# Shaping a nanobody against a MoaF-like protein

A loop phenylalanine offers its aromatic ring to an incoming binder at our site on the target, a MoaF-like domain-containing protein from Actinomycetota.

Target sequence: MSETFPAANKKAVIDFGYDGPFGPFAAELSFNEADSTVTFLVTRGSMLDKTETCSYEASMITEGIWLVMWREADGLTVVQIQDFNTGRVTSGVTTPDHQLVQINGAISLL

Starting nanobody: DVQLVESGGGLVQPGGSLRLSCAASESISRIYAIAWYRQGPGEQRELVAVIFSNGGINYADSVKGRFTISRDNAKNMVYLLMSNLRPEDTAVYYCNRGWFDPWGQGTQVTVSS

Structure prediction before any mutation:
């Protein structure tokens, strides 16, 4: 019934490879549970070194699989299924001009 | 809905060049990202290049150094300049702004002797 969000107060590496709809893309996500923030740092792609601290929500879907959501200042909404059992992440992104994009990748905790 | 229409394909010899055009029905300055994809016979559609509203650009490794994506906001156009074309670049090329947007007809590029 209850588990702690596996990435709470940790860094997660998300790696979306090179061939997704946004091209090469990877990032580190640092979660701070006390203030309910996630800080992303882009580590691959044309946005390299972009960083921002966002408010997030995380909800357990089932053991090891979590729904994690946040909004970014440029108007993106990010919704991720983080599957810590298989090390997979699926990210849904909506943009201010109503594009809807899905990207798939790997997630691991540091 | 933003409509994106591809053009500029054709038959070209190996080593040749083509410029593809993507015409948008609305101002491209308001579109977060526009990308070129391609699909060869019996293959899955794959990303070629993407250009973001902030000017960021990513390329697939298979085309880096040979293809150039650009945009002209005044003309509402995104371009793909393809240089040093190879037979494996033969495909239908599509421009699209996102996963759930409808795909256009595409434009055929054939690289053959």
């Amino acid at each position: 019934m209850s588990e702690t969000f596996p990435a709470a107060n940790k860094k997660a590496v998300i790696d979306f490879g090179y061939d997704g709809p946004f091209g090469p893309f990877a990032a580190e996500l640092s979660f701070n549970e006390a203030d309910s923030t996630v800080t992303f740092l882009v580590t691959r792609g044309s946005m390299l070194d972009k960083t921002e601290t966002c408010s997030y929500e995380a909800s357990m879907i089932t053991e090891g699989i979590w729904l994690v959501m946040w909004r970014e200042a440029d108007g993106l909404t990010v919704v991720q299924i983080q599957d810590f059992n298989t090390g997979r992440v699926t990210s849904g992104v909506t943009t201010p001009d109503h594009q809807l994009v899905q990207i798939n990748g790997a997630i691991s905790l540091l | 809905d933003v409509q994106l229409v591809e053009s500029g394909g054709g038959l070209v010899q190996p080593g040749g060049s083509l410029r593809l055009s993507c015409a948008a029905s609305e101002s491209i300055s308001r579109i977060y990202a526009i990308a070129w994809y391609r699909q060869g016979p019996g293959e899955q559609r794959e990303l070629v290049a993407v250009i973001f509203s902030n000017g960021g650009i990513n390329y697939a490794d298979s085309v880096k150094g040979r293809f150039t994506i650009s945009r002209d906001n005044a003309k509402n156009m995104v371009y793909l300049l393809m240089s040093n074309l190879r037979p494996e670049d033969t495909a239908v090329y599509y421009c699209n702004r996102g996963w759930f947007d409808p795909w256009g007809q595409g434009t055929q590029v054939t690289v053959s002797s």

Every structure and binding outcome here is computed, and none is measured. Numbering is sequential along each chain, not by an antibody scheme.

That phenylalanine, target F22, initially meets binder V50 and F52 in CDR2. Binder Y32 in CDR1 rests against target L76 and T95, while binder R97 in CDR3 forms a salt bridge with target D97. All replacements are in the binder, and the starting design is our first lead.

## 1. N54Y, N58Y, F100I

This candidate, compared with the current lead, is predicted to reduce affinity. Binder N58 hydrogen-bonds to the backbone of target F22, P24 and S46, a network suited to a compact amide. The variant has no reliable pose, however, so the cause remains open.

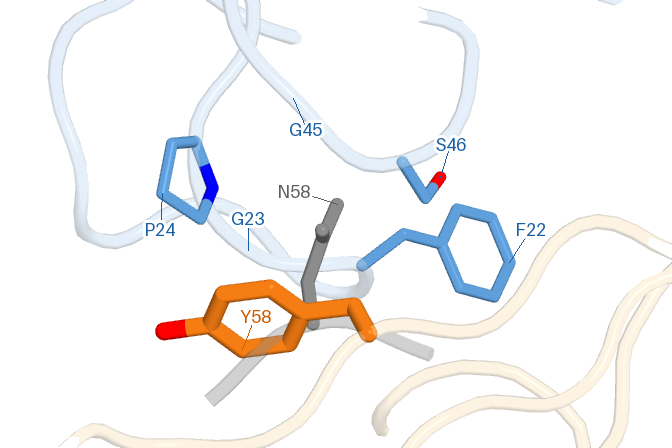
N58Y near target F22, P24 and S46, with the old side chain gray, the new one orange and target residues blue. Throughout, dashed lines are the polar contacts of just the one model drawn; the discussion ignores those that don't recur across predictions.

## 2. R30D, N58Y, F100G

Computationally, this binder performs comparably to the current lead. Binder Y58 trades the amide's hydrogen bonds for packing against target S46, and glycine gives up contact with target L100. New contacts may compensate: binder Y32 reaches target D74, and binder A35 meets target F22. The lead stands.

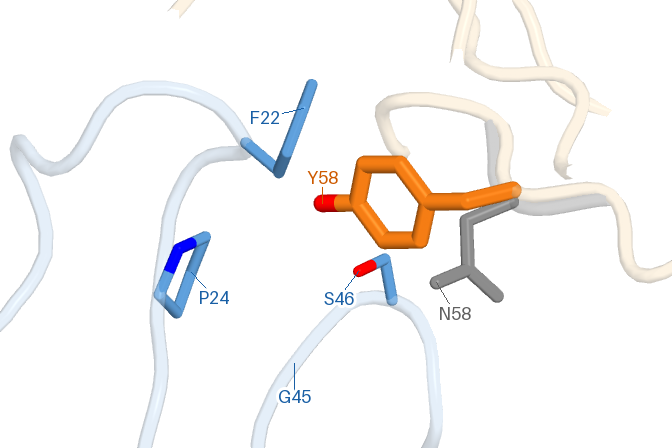
N58Y near target F22, P24 and S46, with the old binder overlaid on the new pose.

## 3. F52Y, G98Y, F100W

In predicted binding, the advantage goes to the current lead. Binder F52 lies against target F22 and M47, nonpolar partners that suit a plain ring. All three replacements add bulk, but without a dependable pose, crowding is only a guess.

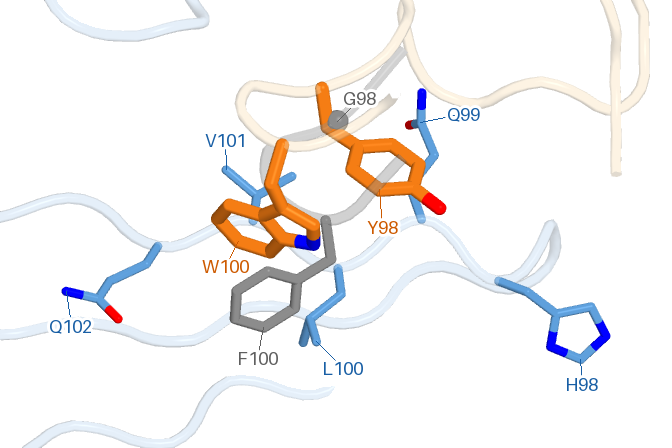
F100W and G98Y near target Q99, L100 and V101.

## 4. G56E, R97Y, F100V

Together these replacements are modelled as neutral for binding, and they are not kept. Tyrosine loses the salt bridge to target D97 but retains contact with target Q99, and valine still meets target L100. Binder E56 gains packing against target S46 and M47, perhaps offsetting the lost charge pair.

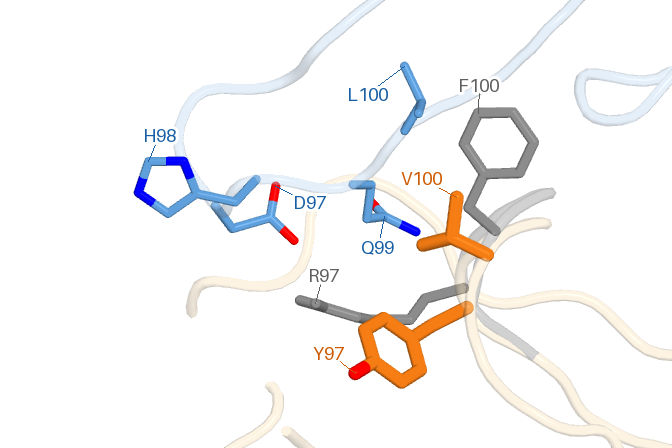
R97Y and F100V near target D97, Q99 and L100.

## 5. F52W, R97Q

This pair is expected to lower affinity relative to the current lead. Tryptophan enlarges the ring facing target F22 and M47, while glutamine removes the charge facing target D97. Either could matter, and no trustworthy pose emerges to distinguish them.

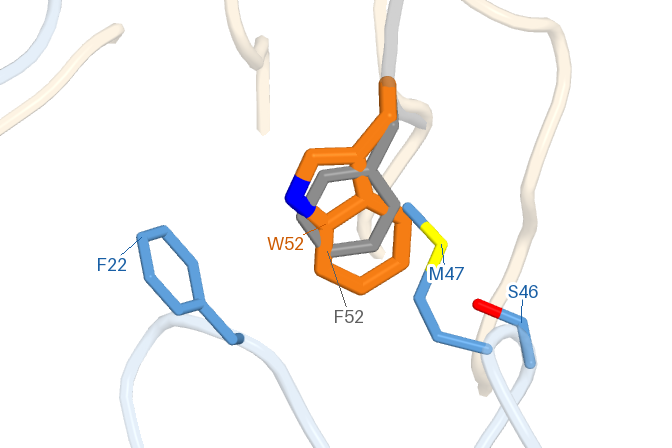
F52W near target F22, S46 and M47, with the variant overlaid on the earlier pose.

## 6. Y32Q, F52I, N54G

In the computation, this candidate binds less favorably than the current lead. It removes the rings resting on target L76 and T95 and on target F22 and M47. Losing those broad nonpolar surfaces plausibly hurts, although the variant's placement is uncertain.

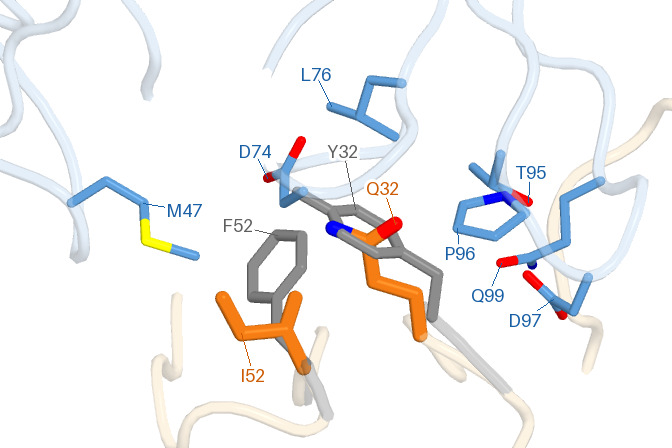
Y32Q and F52I near target M47, L76 and T95, with the variant overlaid on the earlier pose.

## 7. Y32H, R97K, F100W

The binding prediction favors the current lead. Histidine offers target L76 a smaller, more polar ring, and lysine keeps the charge for target D97 but lacks arginine's hydrogen-bonding geometry. With no settled pose, these explanations are tentative.

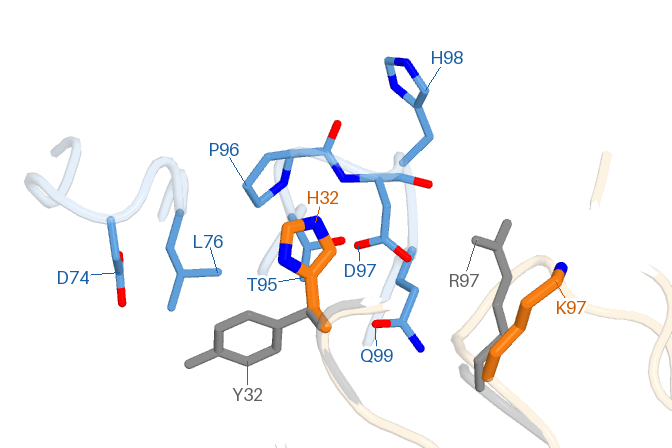
Y32H and R97K near target L76, T95 and D97, with the variant overlaid on the earlier pose.

## 8. Y32I, F52Y, R97L

Introduced into the current lead, these replacements are a predicted setback for binding. They remove the ring beside target L76, add a hydroxyl to the ring beside target F22, and take away target D97's charged partner. The resulting contacts cannot be assigned reliably.

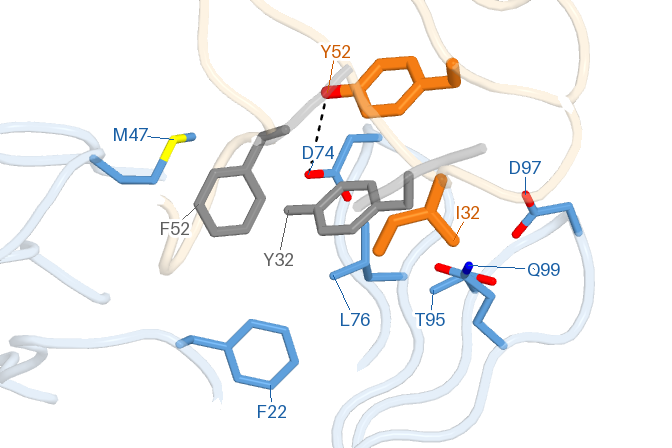
Y32I and F52Y near target F22, M47, L76 and T95.

## 9. Y59D, W99F

This pair is predicted to enhance affinity over the current lead. Binder W99 leans on target Q102. The smaller phenylalanine instead lies against target L100, keeps the backbone hydrogen bond to it, and adds one to target Q99, as does binder F100.

Binder position 59 only grazes target P24 before and after, so a better CDR3 fit seems the likelier explanation, though neither replacement is isolated. Both are carried forward.

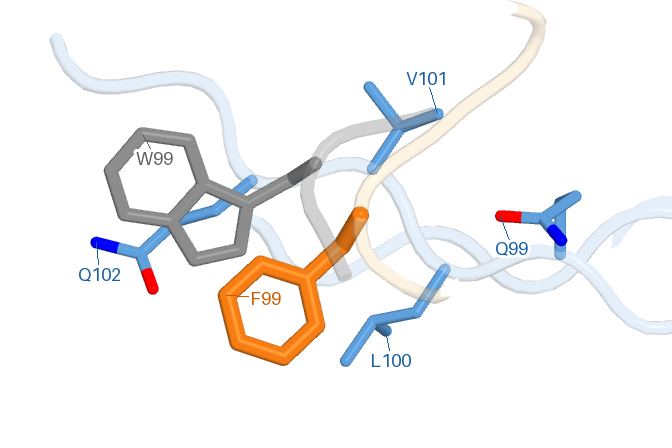
W99F near target Q99, L100 and Q102.

## 10. R30S, Y32F, N54Y

Computationally, this binder fares far worse than the current lead. There, binder Y32 contacts target F22, L76, T95 and P96, while binder R30 and N54 hardly reach the target. Phenylalanine preserves the ring and the variant has no reliable pose, so the contacts do not explain this large loss.

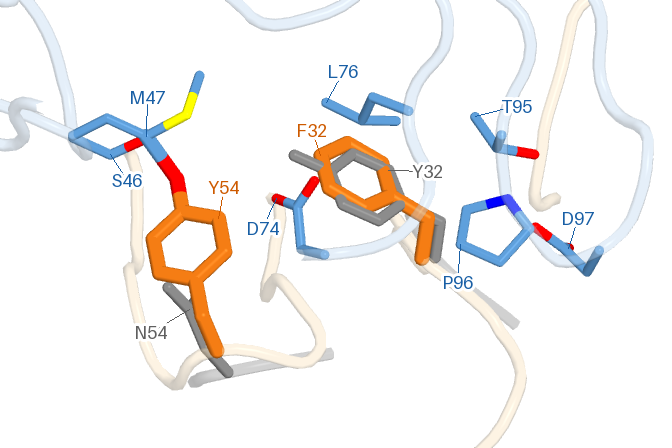
Y32F and N54Y near target M47, L76, T95 and P96.

## 11. S29A, I57T, D59Y

Against this candidate, the current lead holds the predicted binding advantage. Binder I57's backbone hydrogen bond to target S46 disappears with threonine, which may loosen CDR2. Binder position 29 still lacks a stable contact, and the restored Y59 merely brushes target P24.

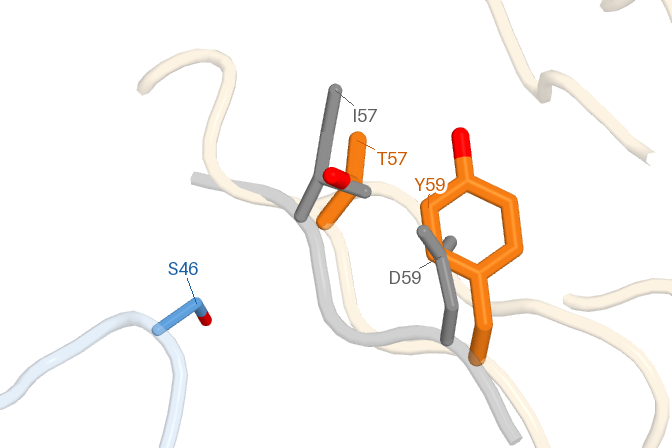
I57T and D59Y, shown with target S46.

## 12. S53N, N54Y, G98Y

Introduced into the current lead, this set is a modelled improvement for binding. Three previously peripheral binder positions engage: N53 hydrogen-bonds to the backbone of target D74, Y54 lies against target K50, and Y98 hydrogen-bonds to target S46 and the backbone of target F22.

The pose shifts as well. Binder Y32, V50 and F52 leave target F22, and Y32 gains target M47, K50 and D74. The longer side chains may support this arrangement by reaching new partners. All three are carried forward.

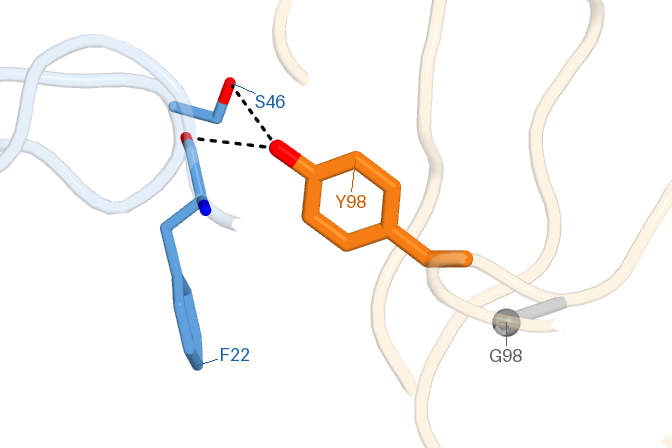
G98Y near target F22 and S46, with the old binder overlaid on the new pose.

## 13. I31L, Y54L, F99S

These replacements are predicted to reduce affinity sharply relative to the current lead. In the shifted pose, binder F99 covers target F22, Q99 and V101, whereas small, polar serine only skims target P21. That lost packing is a likely cause, although binder position 54 also moves from target K50 to D74. Binder L31 keeps contact with target D97.

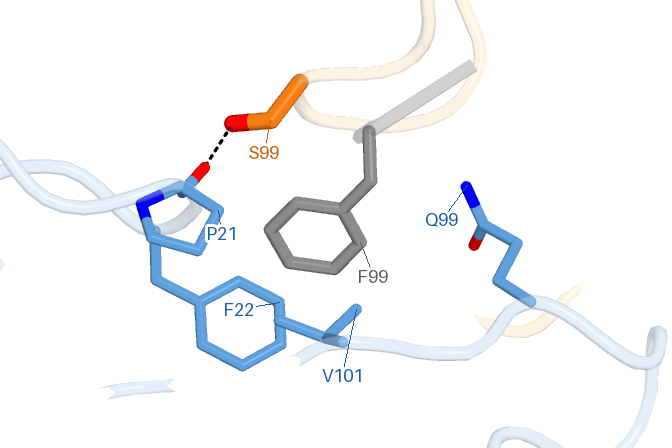
F99S near target P21, F22, Q99 and V101.

## 14. I31L, Y32H, N53A

Computed binding is much less favorable than for the current lead. Alanine cannot make asparagine's side-chain hydrogen bond to the backbone of target D74, and histidine may cover target L76, T95 and P96 less well than tyrosine. No dependable pose is available to check either idea.

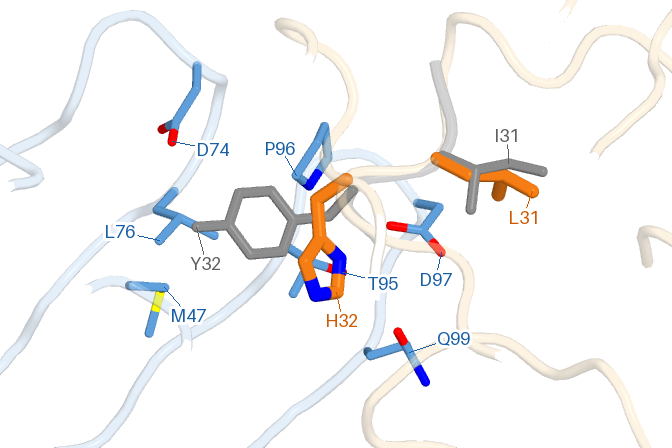
Y32H and I31L near target L76, T95 and D97, with the variant overlaid on the earlier pose.

## 15. R30S, I31L, Y32F

Against the current lead, the predicted binding advantage goes to the variant. Binder F32 loses tyrosine's hydrogen bond to target K50 and its packing with M47 and D74, but stays on target L76, T95 and P96. Serine gives up a hydrogen bond to target P96's backbone, leucine still meets target D97, and binder R97 no longer rests on target Q99.

Meanwhile, binder Y54 gains target M47 and binder F99 gains target P21, nonpolar contacts that may outweigh the losses. All three replacements are kept. The lead now contains every replacement from candidate 10, suggesting that their effect depends on the surrounding residues.

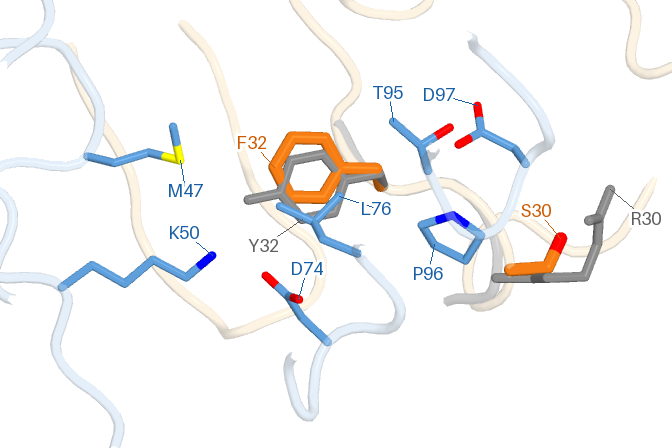
Y32F and R30S near target K50, L76, P96 and D97.

## 16. S30Y, F99M, F100H

In the current lead, these changes are an expected setback for binding. Methionine keeps target P21 and F22 but loses Q99 and V101, suggesting that a flexible chain spans this patch less well than a ring. Binder Y30 gains packing with target D97, and position 100 remains marginal.

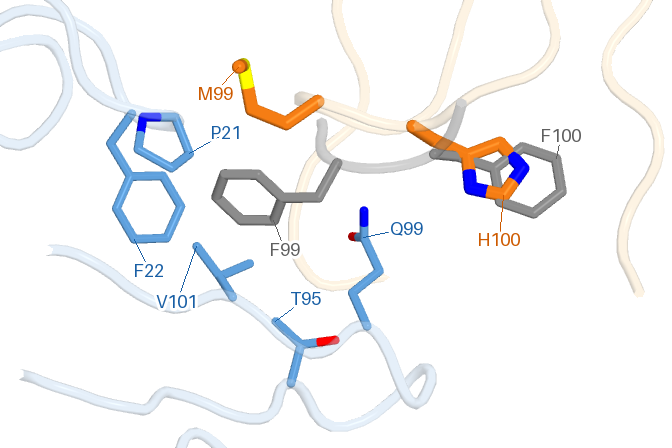
F99M and F100H near target P21, F22, Q99 and V101.

## 17. S30R, F99L

This pair is predicted to weaken affinity relative to the current lead. Leucine retains target F22 but loses P21, Q99 and V101. Binder position 30 makes only glancing contact either way, so the missing ring is the more plausible cause.

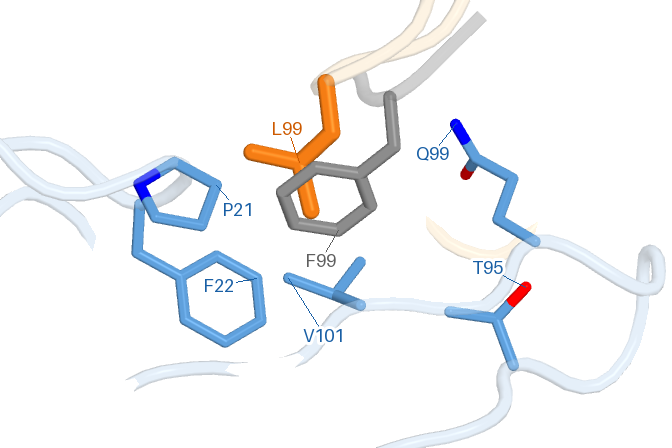
F99L near target P21, F22, Q99 and V101.

## What this target wants from a binder

Candidate 15 is the overall best, carrying R30S, I31L, Y32F, S53N, N54Y, Y59D, G98Y and W99F. Its predicted binding is far better than the starting design's, with moderate confidence in the interface.

Final sequence: DVQLVESGGGLVQPGGSLRLSCAASESISSLFAIAWYRQGPGEQRELVAVIFNYGGINDADSVKGRFTISRDNAKNMVYLLMSNLRPEDTAVYYCNRYFFDPWGQGTQVTVSS

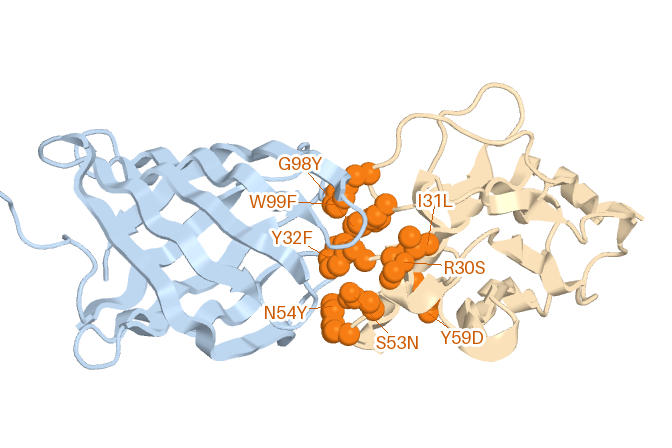
The final complex, with the target pale blue, the binder pale orange and side chains that differ from the start as orange spheres.

The predictions favor an interface built on aromatic rings. Binder F99 spans target P21, F22, Q99 and V101, and binder F32 covers target L76, T95 and P96. In CDR2, binder F52 meets target S46 and M47, while binder Y54 meets target M47 and K50.

Around these rings, the favored design places an amide, binder N53, at the backbone of target D74, and binder N58 against target S46. Target D97 receives packing from binder L31 and a salt bridge from binder R97, although one candidate loses that bridge and still ties.

The predictions discourage nonaromatic side chains at binder position 99, histidine or nonaromatic ones at 32, and departures from phenylalanine at 52, which were tried only in the starting design. Because every candidate combines replacements, each preference is an inference that may change with the pose.